User: The target is the DUF5659 domain-containing protein from a Thorarchaeota archaeon.

Target sequence: MESYKTSDIVLAAYLRLSGCQIIGIEKEGRQGTFVFASVDESLIRTFGLGNATVEPVAFHGAIRQLTTSVRLVDA

Starting antibody Fv, with heavy (HC) and light (LC) chains each numbered sequentially: VH: EVQLVESGGGLVQPGGSLRLSCATSGFTGPVLFMSWVRQPPGKALEWLGFINDVLGDVTTEYSASVKGRFSISRDNSQSILYLQMNTLRAEDSATYYCARAKTPFNPLDYWGQGTSVTVSS VL: DIVMTQSPSSLAVSAGEKVTMSCKSSQSLFNKLHQKNLLAWYQQKPGQSPKLLIYWASTRYSGVPDRFTGSGSGTDFTLTINGVQAEDLAVYYCKQFNYLSTFGGGTKLELK

Computed backbone of the complex, before any changes:
């Protein structure tokens, strides 16, 4: 497993709920990029194939947490 | 105005323990990545360890020189950084600084003024 | 641990001269994910806390004068001061921050 980053908030929330550890939040202008310590490539593949599933309330919370964190970090 | 202020330094006997504090203020956002750095009198800077706390995902790491004896933590508000120092030795005598980075891939850009620790009989 | 070696340990120059100092790492500092060398330079004046000068090997920190230039990549890095001024008297440290950080031993700059 390797370090991974994405600015796709939906993918980032899926990865967080799947147990991937966030180690940084990078900001360019208003766009945030989430850096994960390591991500199993199978999670990326599952997401890309449309096979990812989440618990809806937890997913909504993860989205809000991630969007709030981007707004709060220094640009 | 951004400030980092260390406190808790002093004189301690070998084998003793001491806890340093680093109060943070003036940042517009959460302070997620922090390090401790020390400098013995007249010697080079030595990095001691970091804490990275992103949305409750906490990682700490330490230099080999202090691993197992020192620990880094934060209070629940994330406004105070701690360095717990156990089993102190004479070579731990130094000025101790706290410092912040935006992420693990950014440099330490804000530093405190330091607090002095002397380990002596 | 990544070992950082700075040279020279000290040097003396006249005001207005160009100064270069070296920092070498035992391993490459290039981070593929970020496409950056995780190397910073710090200035420490007597009795003061260190101050950031250069990061990512060549990016000047805000407020740092143009006379300070960082260069290099991989394992070999250089700090250049083009036109040294009296206020530049300090010890200069390089630091790698590829996960576990290490400082170099420092280069002390003195004016003749």

Advisor: Every structure and binding verdict here comes from computation rather than experiment.

User: Tighter or looser binding after LC His34Glu?

Advisor: Neither, really, in the prediction, so the starting design remains the incumbent. In CDR-L1, LC His34 hydrogen-bonds to target Glu26. Glutamate forms a salt bridge with target Lys5 instead, but also puts its negative charge near that of Glu26. The attraction and repulsion may roughly cancel.

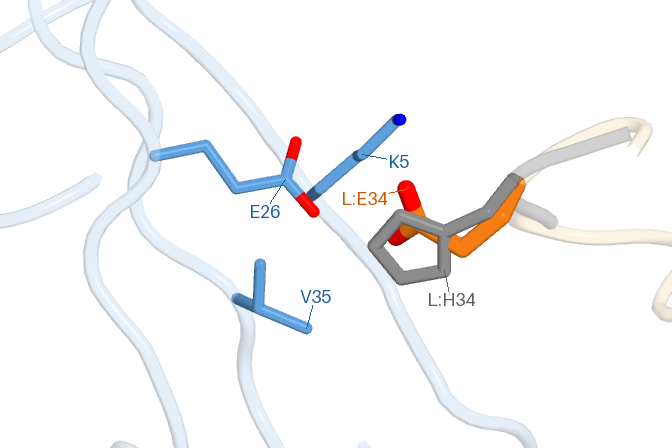
LC His34Glu is shown with the old side chain gray, the new one orange and target Lys5, Glu26 and Val35 blue. In every panel, a dashed line is a polar contact in that particular model; some don't hold up in repeat predictions, and the text doesn't count them.

User: Does HC Phe105Met compromise recognition of the target?

Advisor: Yes, predicted recognition is badly compromised, and phenylalanine stays. Its ring, in CDR-H3, rests against target Ile23 and Val35. With methionine, the complex cannot be modelled reliably. A flexible hydrophobic chain seems a poor substitute for a broad, rigid ring on this patch.

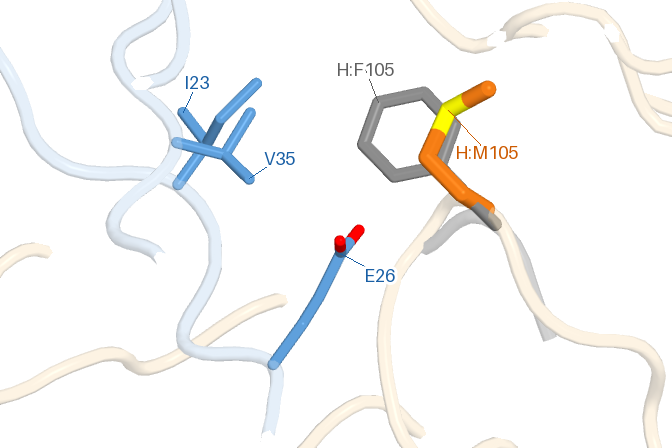
HC Phe105Met is shown with target Ile23, Glu26 and Val35.

User: Claim: the LC Leu33Phe design binds better than the incumbent. Agree or disagree?

Advisor: Disagree; it is predicted to bind far worse and is dropped. LC Leu33, in CDR-L1, lies against target Ser3 and Lys5. Phenylalanine leaves the binding geometry uncertain, perhaps because its ring is too bulky to fit there.

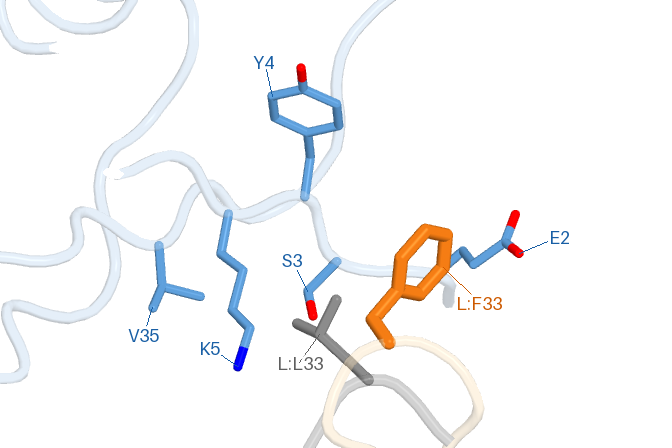
LC Leu33Phe is shown with target Glu2, Ser3, Tyr4, Lys5 and Val35.

User: Is binding gained or reduced with LC Leu33Lys?

Advisor: Sharply reduced, by prediction, so the incumbent stands. No dependable structure emerges to show what replaces leucine's contacts with target Ser3 and Lys5. A positive charge beside that target lysine is a plausible liability.

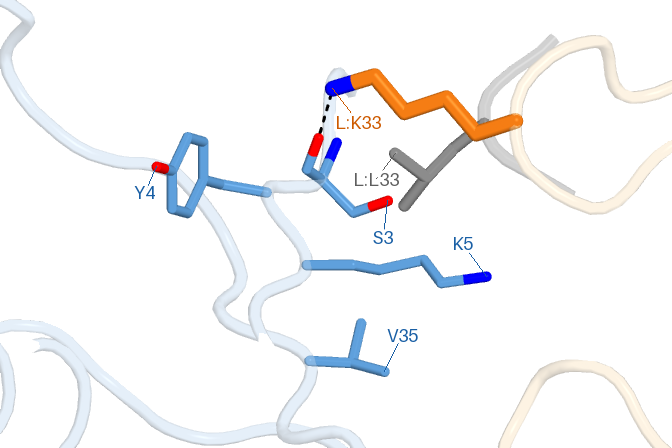
LC Leu33Lys is shown with target Ser3, Tyr4, Lys5 and Val35.

User: Tighter or looser binding after HC Val54Leu?

Advisor: Much looser, as modelled, and valine is retained. From CDR-H2 it nestles against target Ile22, Ile23 and Ile25, whereas the leucine design cannot be placed with confidence. Both side chains are hydrophobic, which suggests that this cluster is selective about size and shape.

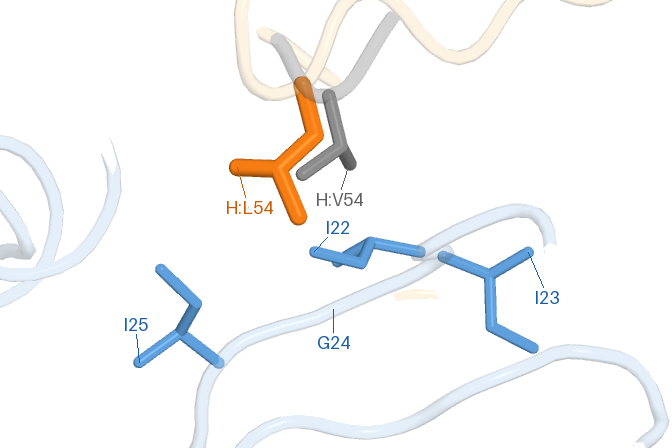
HC Val54Leu is shown with target Ile22, Ile23, Gly24 and Ile25.

User: Does HC Thr103Ala compromise recognition?

Advisor: Yes, predicted recognition suffers severely, and the replacement is discarded. HC Thr103, in CDR-H3, only grazes target Ile25 and Glu26, yet alanine yields no trustworthy complex. Such light contact does not explain the loss; threonine might help shape the loop.

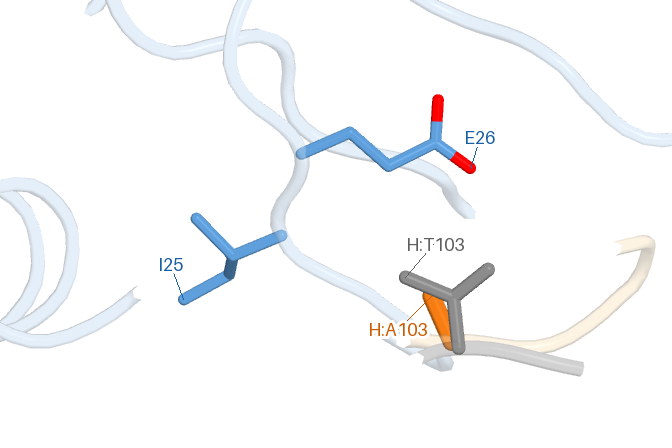
HC Thr103Ala is shown with target Ile25 and Glu26.

User: Claim: HC Asp57Glu + HC Lys102Pro makes a better binder than the incumbent. Agree or disagree?

Advisor: Disagree; computed binding is far worse, and neither is kept. HC Asp57, in CDR-H2, forms a salt bridge with target Arg16, touches Gln21 and hydrogen-bonds to the Ile22 backbone. HC Lys102, in CDR-H3, hydrogen-bonds to the backbone of target Ala75. The new design has no reliable bound arrangement. Glutamate may overreach, or proline may distort its loop, but their effects cannot be separated.

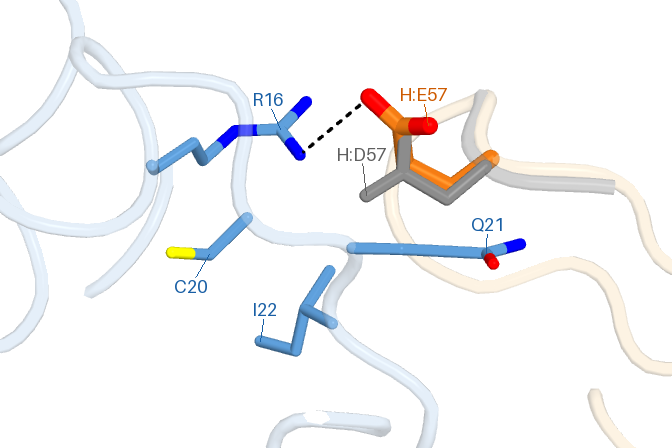
HC Asp57Glu is shown with target Arg16, Cys20, Gln21 and Ile22.

User: Is binding gained or reduced with HC Asn52Phe?

Advisor: Greatly reduced in the prediction, so asparagine stays. This CDR-H2 residue hydrogen-bonds to the backbone of target Ile23. A phenyl ring cannot make that bond and needs more room, either of which could explain why no convincing complex appears.

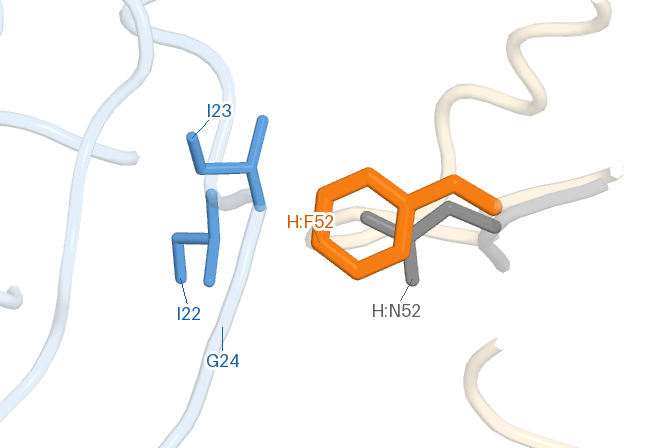
HC Asn52Phe, laid onto the earlier design's pose, is shown with target Ile22, Ile23 and Gly24.

User: Tighter or looser binding after HC Pro30Ile?

Advisor: Tighter, by prediction, and this design becomes the incumbent. HC Pro30, in CDR-H1, leans on target Leu72; isoleucine makes backbone-to-backbone hydrogen bonds with target Leu72 and Asp74. Replacing proline frees the backbone and supplies an amide hydrogen, which probably helps this pairing.

HC Phe27 also gains contact with target Asp74, the HC Thr28 backbone hydrogen-bonds to that same residue, and HC Leu32 meets target Ile25. HC Asp57 loses its bond to the target Ile22 backbone.

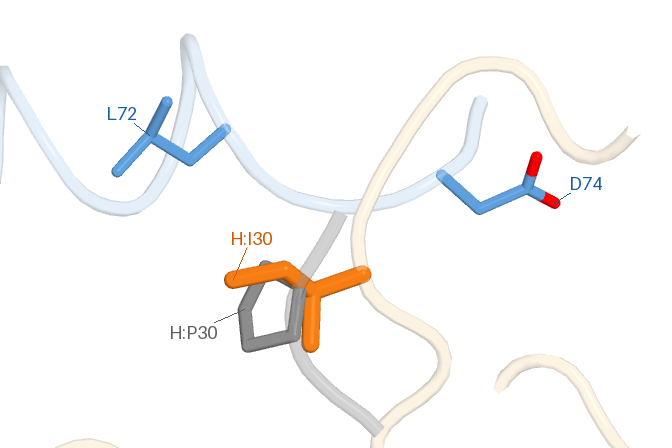
HC Pro30Ile is shown with target Leu72 and Asp74.

User: Does LC Leu33Ile compromise recognition?

Advisor: Yes, modelled recognition is compromised, so the incumbent holds. Leucine now lies against target Ser3, Tyr4 and Lys5, while isoleucine keeps only Ser3. It apparently covers less of this stretch and offers no polar group in compensation.

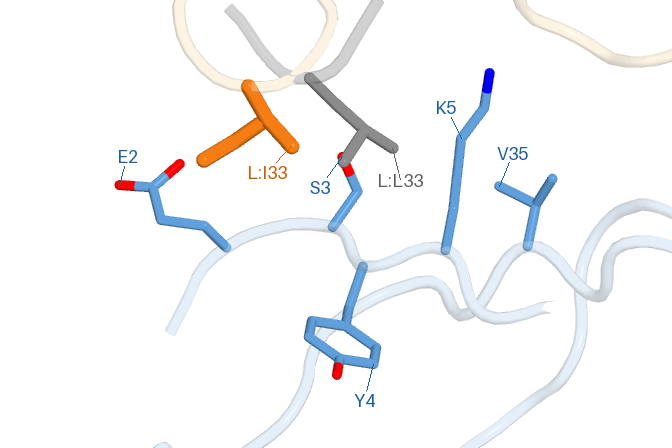
LC Leu33Ile is shown with target Glu2, Ser3, Tyr4, Lys5 and Val35.

User: Claim: the HC Gly29Thr design binds better than the incumbent. Agree or disagree?

Advisor: Agree, it is predicted to bind better and is carried forward. HC Gly29, in CDR-H1, merely brushes target Leu72, Val73 and Asp74, and threonine makes no lasting contact at all. Its neighbours change, however: HC Thr28 settles against target Leu72 and Val73, and HC Ile30 reaches target Ser69. Meanwhile, target Asp74 loses its packing with HC Phe27 and its hydrogen bonding with HC Thr28. Replacing flexible glycine may favor a loop shape that fits this surface better.

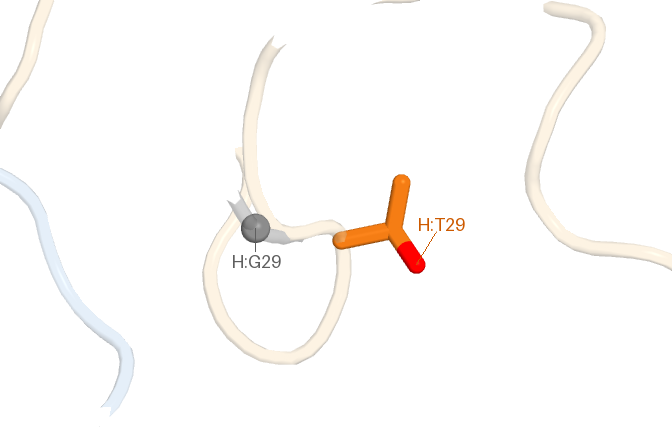
HC Gly29Thr is shown with the old binder laid onto the new pose and no target residue close enough to draw.

User: Is binding gained or reduced with HC Ala101Gly?

Advisor: Reduced, as computed, so alanine remains. Neither residue at this CDR-H3 position steadily touches the target, but with glycine, neighbouring HC Lys102 stops packing against target Ala75. Added loop flexibility is a possible cause.

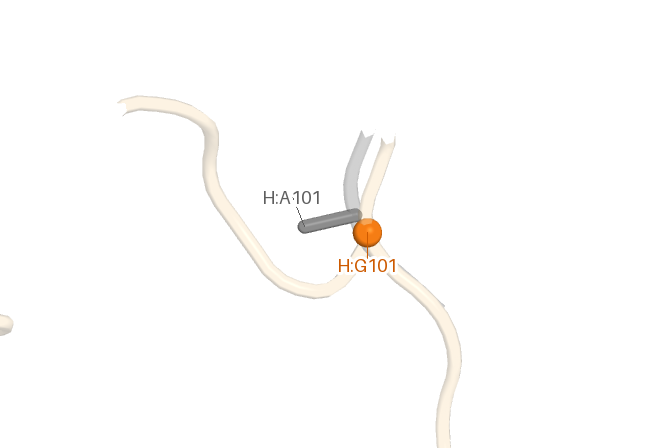
HC Ala101Gly is shown with no target residue close enough to draw.

User: Tighter or looser binding after LC Asn31Asp + LC Leu33Thr?

Advisor: Tighter, in the prediction, and both CDR-L1 replacements join the incumbent. LC Asn31 has no stable target contact, and aspartate only skims target Ser3. LC Thr33 gives up leucine's contact with target Tyr4, keeps Ser3 and Lys5, and hydrogen-bonds to both the backbone and side chain of Ser3.

Elsewhere, LC Lys32 gains contact with target Glu2. HC Arg100 loses its salt bridge to target Asp74, while HC Asp57 and HC Lys102 lose packing against target Gln21 and Ala75, respectively. Threonine's hydroxyl plausibly suits this polar stretch, but neither replacement is tried alone, so the credit belongs to the pair.

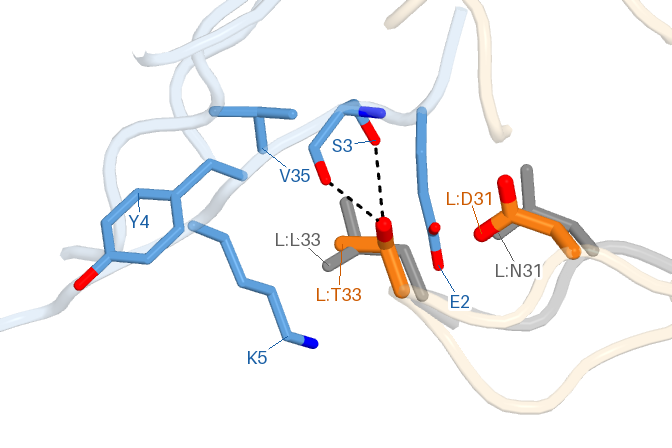
LC Asn31Asp + LC Leu33Thr is shown with target Glu2, Ser3, Tyr4, Lys5 and Val35.

User: Does LC Lys32Arg compromise recognition?

Advisor: No, predicted recognition is essentially unaffected, and the incumbent keeps lysine. Both side chains reach from CDR-L1 to lie against target Glu2, and arginine adds a salt bridge to it. That brings no evident benefit, perhaps because pairing the charges costs them favorable contact with water.

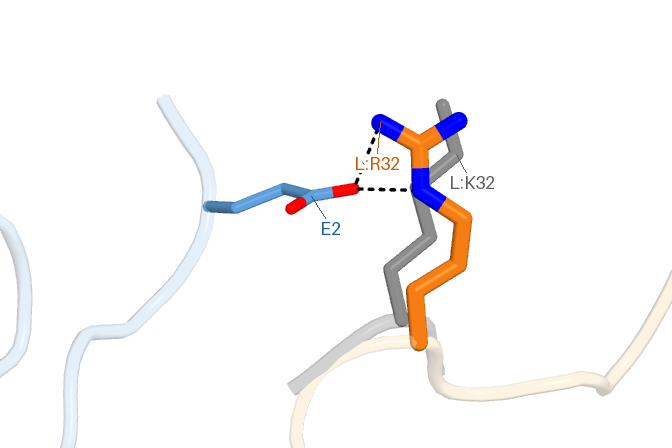
LC Lys32Arg is shown with target Glu2.

User: Claim: the HC Ile30Pro design binds better than the incumbent. Agree or disagree?

Advisor: Disagree; it is expected to bind worse, so isoleucine stays. In the incumbent, HC Ile30 spans target Ser69, Leu72 and Val73, whereas proline reaches only Leu72. New packing between LC His34 and target Glu26 does not make up the difference. Isoleucine's broader coverage seems to matter with HC Thr29 beside it.

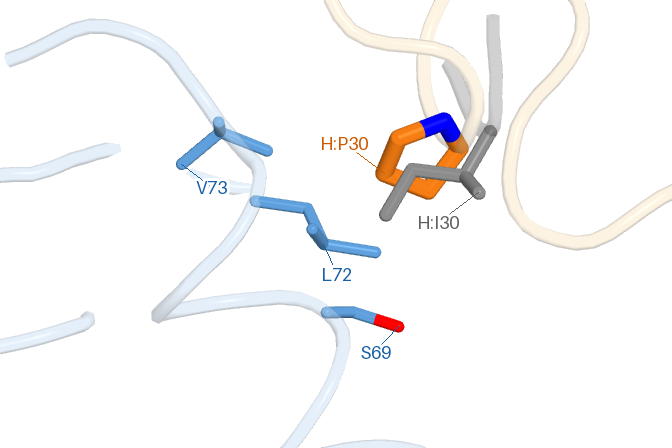
HC Ile30Pro is shown with target Ser69, Leu72 and Val73.

User: Is binding gained or reduced with HC Phe105Arg?

Advisor: Heavily reduced, by prediction, and the incumbent is unchanged. Arginine loses the ring's contacts with target Ile23 and Val35 and finds no steady partner on the target. LC His34 also loses target Val35, although HC Asp57 regains target Gln21. Together with the methionine result, this suggests that the nonpolar patch prefers an aromatic ring to a flexible chain, charged or not.

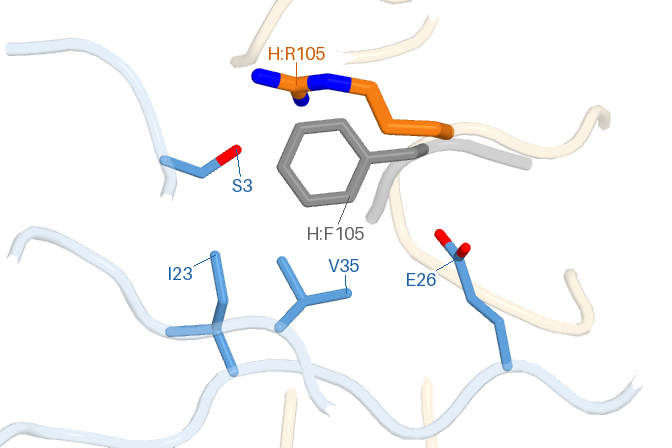
HC Phe105Arg is shown with target Ser3, Ile23, Glu26 and Val35.

User: Which design is best overall?

Advisor: The one carrying HC Gly29Thr + HC Pro30Ile + LC Asn31Asp + LC Leu33Thr. It is predicted to bind far better than the start, with a confidently modelled interface.

Final sequence: VH: EVQLVESGGGLVQPGGSLRLSCATSGFTTIVLFMSWVRQPPGKALEWLGFINDVLGDVTTEYSASVKGRFSISRDNSQSILYLQMNTLRAEDSATYYCARAKTPFNPLDYWGQGTSVTVSS VL: DIVMTQSPSSLAVSAGEKVTMSCKSSQSLFDKTHQKNLLAWYQQKPGQSPKLLIYWASTRYSGVPDRFTGSGSGTDFTLTINGVQAEDLAVYYCKQFNYLSTFGGGTKLELK

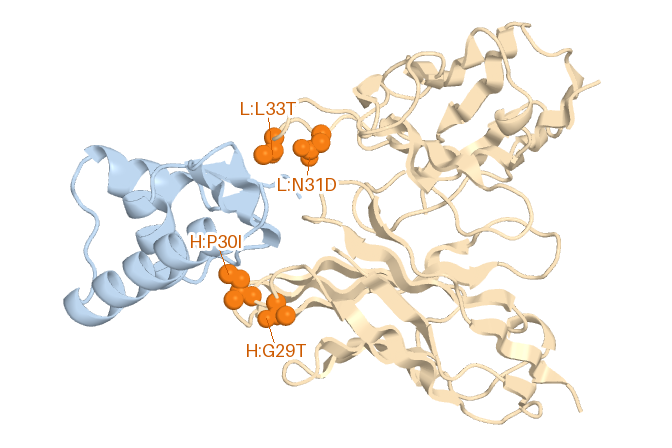
The whole final complex is shown with the target pale blue, the binder pale orange and side chains that differ from the start as orange spheres.

User: What does this target want from a binder?

Advisor: The predictions favor a closely fitted hydrophobic centre: aromatic HC Phe105 on target Ile23 and Val35, and compact HC Val54 on target Ile22, Ile23 and Ile25. In CDR-H1, they favor threonine over glycine at HC 29 and isoleucine over proline at HC 30, with the loop lying along target Ser69, Leu72 and Val73.

Around that centre, the favored design uses polar partners. HC Asn52 bonds to the target Ile23 backbone, HC Asp57 to target Arg16, HC Lys102 to the target Ala75 backbone and LC His34 to target Glu26. Small, hydroxyl-bearing LC Thr33, accompanied by LC Asp31, engages target Ser3.

The predictions argue against extra bulk at HC 52 or 54, methionine or arginine at HC 105, and phenylalanine, lysine or isoleucine at LC 33. They also disfavor trimming HC Ala101 or HC Thr103, however little these touch the target, and show no clear reward for the added salt bridges at LC 32 and 34.